Changes to a nanobody against 50S ribosomal protein L7ae

The target was 50S ribosomal protein L7ae from a Micrarchaeota archaeon.

Target sequence: MKNYAYLFDSKDLQALKKILEADPYAEDSIARLGFVLKESASVGLAAGKYVVFIKAEEDMAKKVAERLKPIPSFAEAKPEETAKVAEAIEKEESSATEGFGSIFG

Starting nanobody, numbered sequentially along the chain: DVQLVESGGGVVQPGGSLRLSCVASGYSITQLIMGWYRQAPGKEREKVAHITRFGKTGYADSAKGRFTISRDESKNTVYLQMNSLRPEDTAAYYCRALDLYYNEDYWGQGTLVTVSS

Backbone model:
């Protein structure tokens, strides 16, 4: 499995959510694969965008990218951006699971 | 709206095994940090195990080596396999789901586990 990250402008957020949440129990769905959706600043990138992060085998990641490409602002993150996103998400999960009841808000 | 339903509790003798299930609806478990907690009468609810959105697991010291958390994405279900059960494992067991995107915390109604001779 490898890390993949995709970038989108905020104006496309509703279209993005619709695609990400489609067919949540279908074998090849993005929801069943698992994804993280974050504002770009919250994961260490420049502000103003949303990031979709997945862990997948290459052929599944290609399927995800094909489903996301119709969104006008779709872009693949650079390798260094993907690494920053992956690190931020790992830190978030470690913090949440370390407290194991840490309630945000 | 996420709903969690636990099952698999019951009465078992010391040394026995049980497998708990937590069926989630309304949201894919791959979007959630899922976990098991337990509460014995007169005690505070305590962590037993968790599984992250990408399948990493963690355990409380009391559960390590005896309990295994797992999930089945096709059934949207999380499991707790409990082996080598002891009387001190007697508790209500609760499934928990944490949604970090919406900052929402969900609990099931619980399933009872009694370990006694």
């Amino acid at each position: 499995m490898k890390n993949y990250a995709y970038l989108f402008d905020s104006k496309d957020l509703q279209a993005l959510k619709k695609i990400l949440e489609a067919d949540p129990y279908a074998e090849d769905s993005i929801a069943r694969l698992g994804f993280v959706l974050k504002e770009s600043a919250s994961v260490g990138l420049a502000a103003g965008k949303y990031v979709v992060f997945i862990k997948a085998e290459e052929d599944m990641a290609k399927k995800v990218a094909e489903r996301l490409k119709p969104i006008p602002s779709f872009a693949e993150a650079k390798p260094e951006e993907t690494a920053k996103v992956a690190e931020a998400i790992e830190k978030e999960e470690s913090s949440a699971t370390e407290g194991f009841g840490s309630i945000f808000g | 709206d996420v709903q969690l339903v636990e099952s698999g509790g019951g009465v078992v003798q010391p040394g026995g095994s049980l497998r708990l299930s937590c069926v989630a609806s309304g949201y894919s478990i791959t979007q959630l940090i899922m976990g098991w907690y337990r509460q014995a009468p007169g005690k505070e609810r305590e962590k037993v195990a968790h599984i992250t959105r990408f399948g990493k697991t963690g355990y409380a010291d009391s559960a390590k080596g005896r309990f295994t958390i797992s999930r089945d994405e096709s059934k949207n279900t999380v499991y707790l396999q409990m082996n080598s059960l002891r009387p001190e494992d007697t508790a209500a067991y609760y499934c928990r789901a944490l949604d970090l995107y919406y900052n929402e915390d969900y609990w099931g109604q619980g399933t009872l586990v009694t370990v006694s001779s």

All structures and binding outcomes here were computed, and none was measured in an assay.

The first candidate carried p.Thr52Arg in CDR2 and was expected to enhance affinity greatly. Thr52 had hydrogen-bonded to Glu93 on an acidic target helix. Arg52 still lay against Glu93 but also formed a salt bridge with target Glu90, so its length and positive charge probably suited this surface. This became the working design.

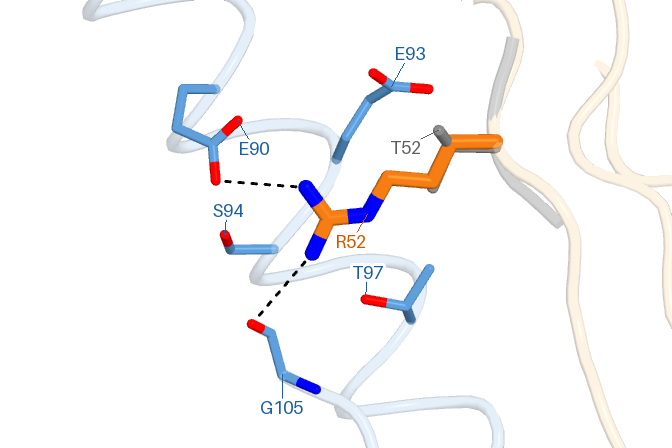
The p.Thr52Arg change near target Glu90, Glu93, Ser94 and Thr97, with the old side chain gray, the new one orange and target residues blue. Dashes in these pictures mark polar contacts in a single prediction; the text goes by what most predictions agree on, which may be fewer bonds.

With p.Phe54Leu, also in CDR2, predicted binding was reduced. Phe54 had rested on the target's loop residue Phe35 and strand residues Val36, Phe53, Ile54 and Lys55. Leucine gave up Ile54 and picked up Gly34. The contacts were similar, but a broad aromatic ring may have covered the patch better. Phe54 was kept.

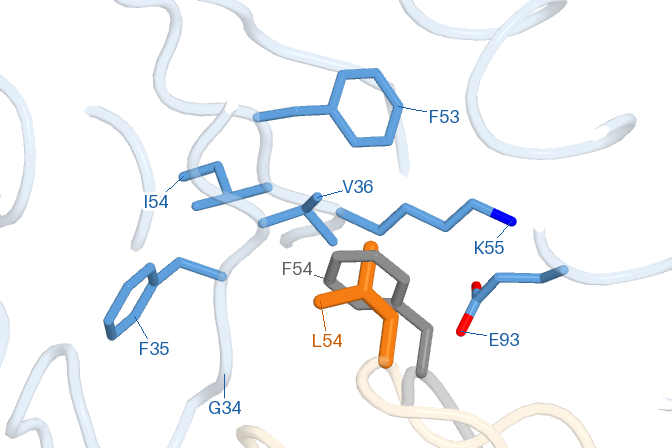
The p.Phe54Leu change among target Gly34, Phe35, Val36, Phe53, Ile54 and Lys55.

In CDR3, p.Leu100Thr was computed to be strongly unfavorable and was dropped. Leu100 had packed against Glu92 and Ala96 of the target helix. Threonine added a hydrogen bond to Glu92 but no longer reached Ala96, suggesting that nonpolar bulk was worth more here than a polar bond.

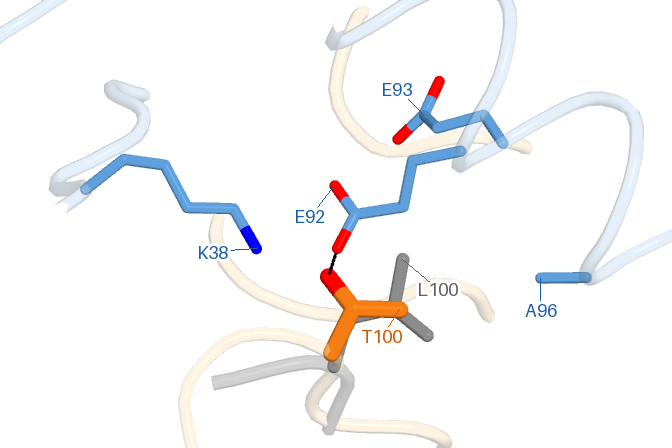
The p.Leu100Thr change beside target Glu92, Glu93 and Ala96.

The CDR3 change p.Arg96Tyr left predicted binding essentially unchanged. Arg96 had leaned on target Phe100, whereas tyrosine made no lasting contact, and binder Glu73 also lost touch with target Arg32. Neither loss appeared costly in this design, which retained arginine.

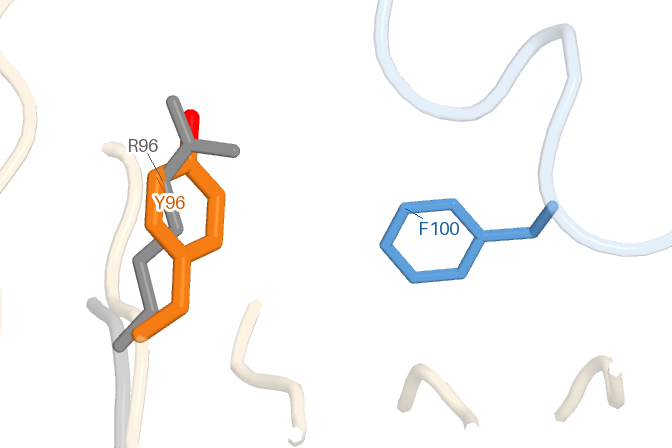
The p.Arg96Tyr change next to target Phe100.

A candidate with p.Ser28Pro in CDR1 was more likely to bind, by the model. Ser28 had only grazed target Ala31, while proline nestled against Pro24, Tyr25, Ala31 and Arg32. Binder Tyr27 gained packing with Pro24 and a backbone hydrogen bond to Tyr25, and binder Thr30 bonded to the backbone of Arg32, although a few contacts elsewhere lapsed. Proline restricts the backbone and may have held CDR1 in a shape that fitted. Pro28 joined Arg52 in the working design.

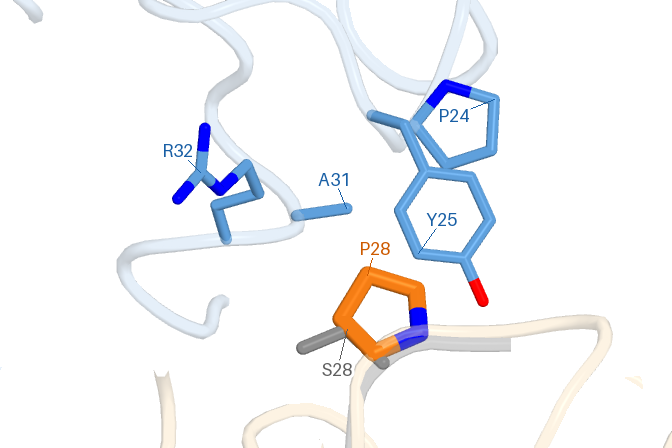
The p.Ser28Pro change by target Pro24, Tyr25, Ala31 and Arg32, with the old binder laid onto the new pose.

Introducing p.Arg53His in CDR2 was expected to reduce affinity. Arg53 had formed salt bridges with target Glu92 and Glu93, plus a backbone hydrogen bond to the latter. The shorter, mostly neutral histidine made only a hydrogen bond to Glu93. New packing by binder Ile33 and Tyr37 on target Phe104 apparently did not offset the lost charge pairing, and Arg53 stayed.

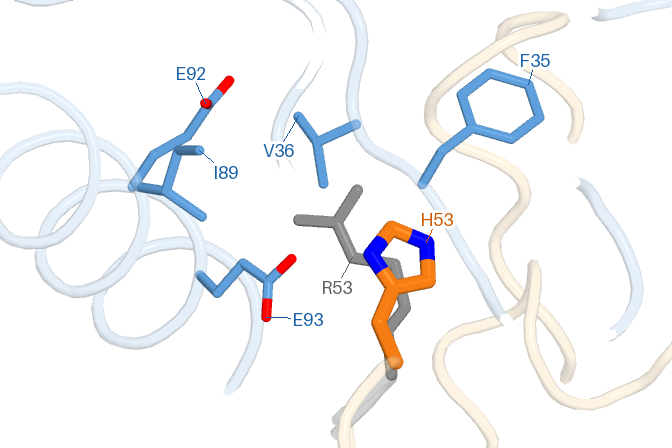
The p.Arg53His change near target Val36, Glu92 and Glu93.

Predicted binding fell sharply with p.Leu100Ser, which was discarded. Leucine had lain against target Glu92, but serine made no stable contact, and the salt bridge from binder Arg53 to Glu92 disappeared too. As with threonine, a small polar side chain seemed a poor substitute for leucine's hydrocarbon surface.

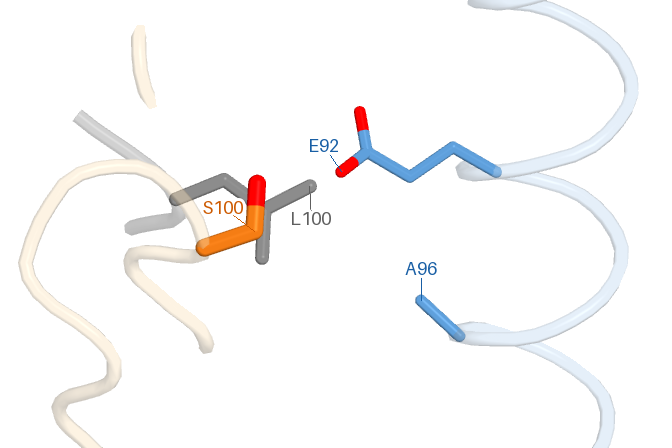
The p.Leu100Ser change beside target Glu92 and Ala96.

For p.Tyr102Phe in CDR3, predicted binding was about the same. Tyrosine had scarcely reached target Glu21. Phenylalanine packed against it, and binder Leu98 met target Phe104, but the hydroxyl and these added contacts seemed to matter little. The change was not adopted.

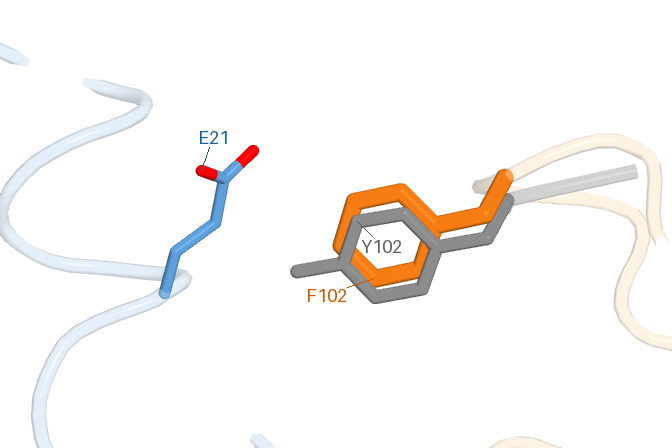
The p.Tyr102Phe change next to target Glu21.

The p.Arg52Asn candidate was less likely to bind, by the model. Arginine had paired with target Glu90 and touched Glu93 and Ser94, whereas asparagine retained only the Glu93 contact. The neighboring binder Arg53 also lost its Glu92 salt bridge and some of its hold on Glu93. Like the original threonine, asparagine was probably too short and lacked the charge for Glu90. Arg52 remained.

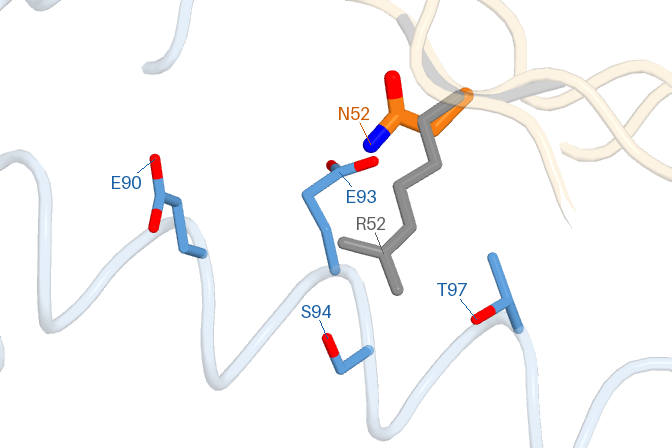
The p.Arg52Asn change facing target Glu90, Glu93, Ser94 and Thr97.

In CDR1, p.Gly26Pro was computed to be unfavorable. Glycine had made only glancing contact with target Tyr25, and proline gained a backbone hydrogen bond to it. However, binder Tyr27 came away from target Pro24, and binder Pro28 from Tyr25. Stiffening the loop at this point may have displaced both neighbors, and Gly26 was retained.

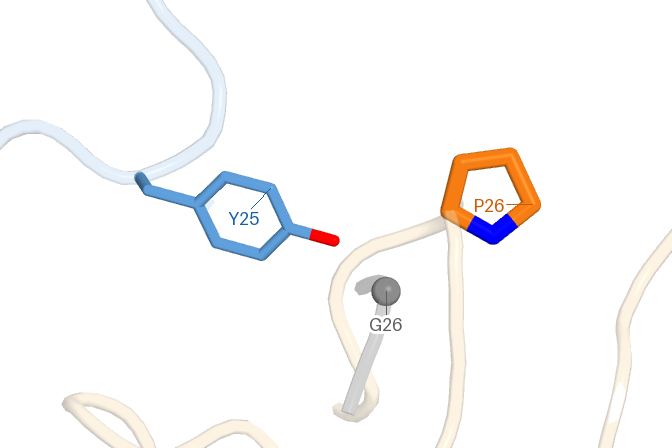
The p.Gly26Pro change beside target Tyr25.

With p.Arg96Ile, predicted binding was reduced, and the change was set aside. Isoleucine touched target Phe100 just as arginine had, so the local contact did not explain the result. Farther away, binder Tyr27, Pro28 and Gln31 lost packing with target Pro24, Arg32 and Ala31 respectively, while binder Ile33, Tyr37 and Phe54 gained contacts.

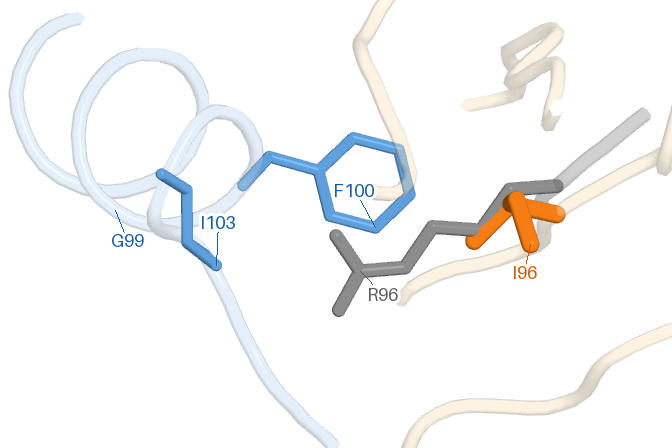
The p.Arg96Ile change near target Gly99, Phe100 and Ile103.

The CDR3 change p.Asp105Gly was computed to be roughly neutral. Neither aspartate nor glycine engaged the target consistently, which probably explained why removing the charge did so little. The working design kept Asp105.

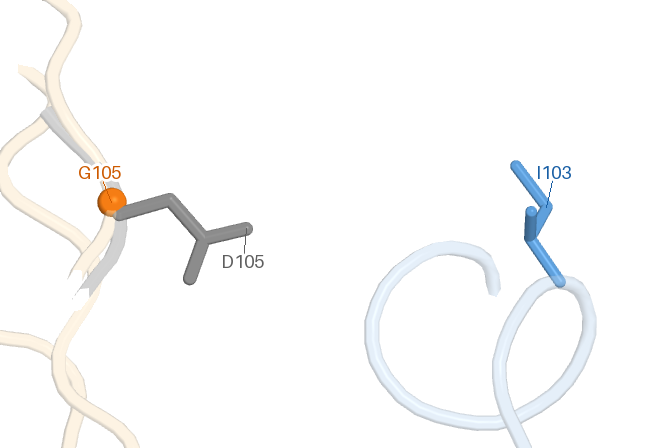
The p.Asp105Gly change near target Ile103.

A candidate bearing p.Arg96Phe was expected to reduce affinity and was not carried forward. Phenylalanine preserved the contact with target Phe100, yet the same CDR1 packing vanished as with isoleucine. Tyrosine had been tolerated here before Pro28 was introduced, so the cost might have depended on the new CDR1 fit, though no candidate tested that directly.

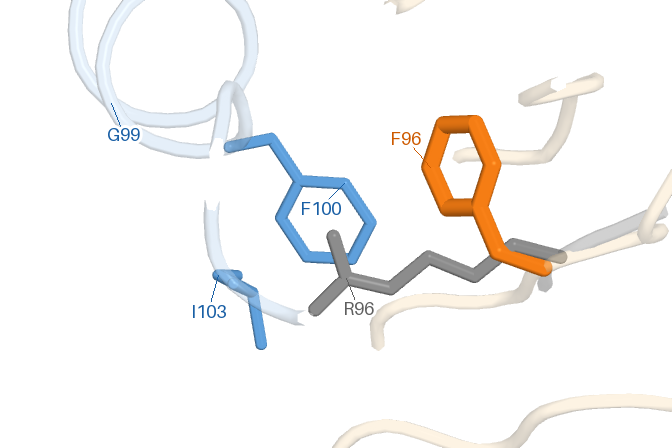
The p.Arg96Phe change near target Gly99, Phe100 and Ile103.

The p.Pro28Ile change made the nanobody less likely to bind, by the model. Isoleucine still reached target Pro24, Tyr25 and Ala31 but missed Arg32, and binder Tyr27 lost its contacts with Pro24 and Tyr25. Gains elsewhere, including a hydrogen bond from binder Tyr101 to target Lys17, apparently fell short of compensating. Pro28 stayed.

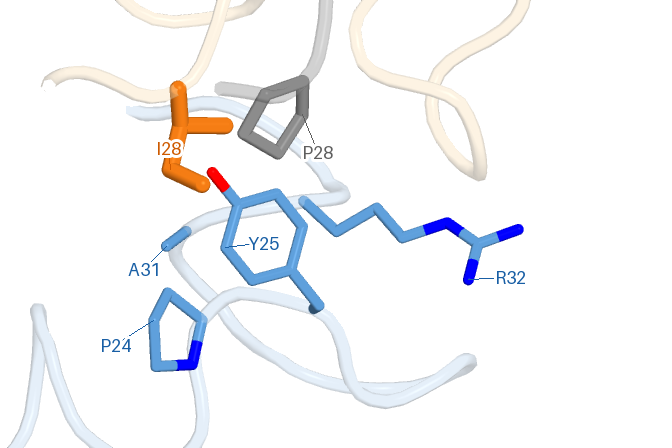
The p.Pro28Ile change by target Pro24, Tyr25, Ala31 and Arg32.

For p.Pro28Leu, predicted binding was greatly reduced, and proline was again kept. Leucine likewise missed target Arg32 and cost binder Tyr27 its contacts. With serine, isoleucine and leucine all trailing proline, the ring's shape and backbone constraint seemed more important than hydrophobicity alone. The contacts did not show why leucine fared worse than isoleucine.

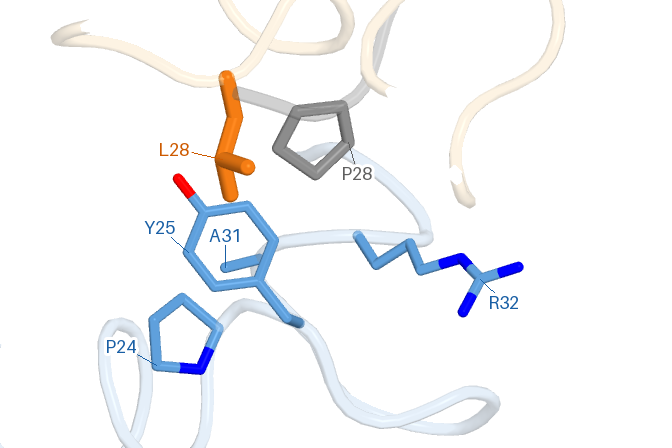
The p.Pro28Leu change by target Pro24, Tyr25, Ala31 and Arg32.

In CDR2, p.His50Tyr made no clear difference to predicted binding. Both rings rested on target Thr97, and the larger tyrosine found no additional partner. His50 remained in the working design.

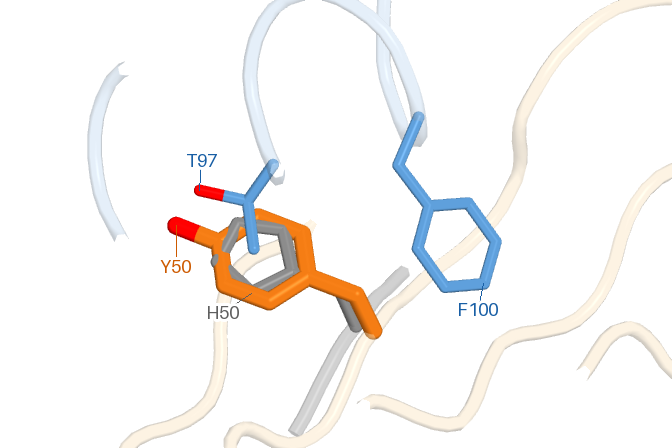
The p.His50Tyr change near target Thr97 and Phe100.

Repeated on the working design that now held Pro28, p.Phe54Leu was computed to be strongly unfavorable and was rejected. Phenylalanine had spanned target Gly34, Val36, Phe53, Ile54 and Lys55, while leucine reached only Phe53 and Lys55. Leucine missed Ile54 in both backgrounds, supporting the inference that this patch suited the larger, flat ring.

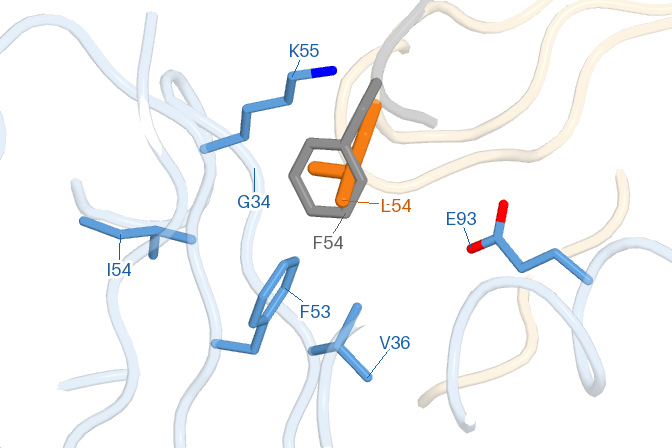
The p.Phe54Leu change among target Gly34, Val36, Phe53, Ile54 and Lys55.

The best design overall carried p.Ser28Pro and p.Thr52Arg. Its interface was modelled with confidence, and its predicted binding was greatly improved over the start.

Final sequence: DVQLVESGGGVVQPGGSLRLSCVASGYPITQLIMGWYRQAPGKEREKVAHIRRFGKTGYADSAKGRFTISRDESKNTVYLQMNSLRPEDTAAYYCRALDLYYNEDYWGQGTLVTVSS

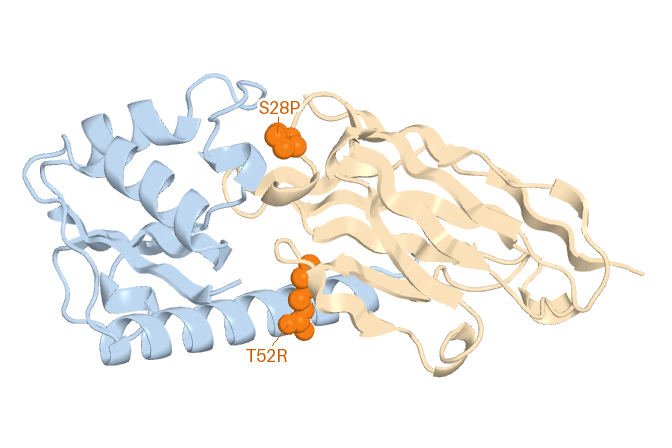
The whole final complex, with the target pale blue, the binder pale orange and the side chains that differ from the start as orange spheres.

Against this target, the predictions favored long, positively charged side chains at binder positions 52 and 53, facing the target's Glu90, Glu92 and Glu93, where binder Lys56 added another salt bridge. They also favored an aromatic ring at binder position 54 over the target's strands, leucine at 100 against the helix, and proline at 28 to fit the surface formed by target Pro24, Tyr25, Ala31 and Arg32. Binder Thr30, Gln31 and Tyr37 hydrogen-bonded to the target backbone, and Tyr101 to target Glu21, but none was varied.

The binder changes to avoid, by the model, were shorter neutral residues at 52 or 53, leucine at 54, small polar residues at 100, proline at 26, branched aliphatic residues at 28 and, with Pro28 present, isoleucine or phenylalanine at 96. The single alternatives tried at 50, 102 and 105 were predicted to be tolerated but offered no gain.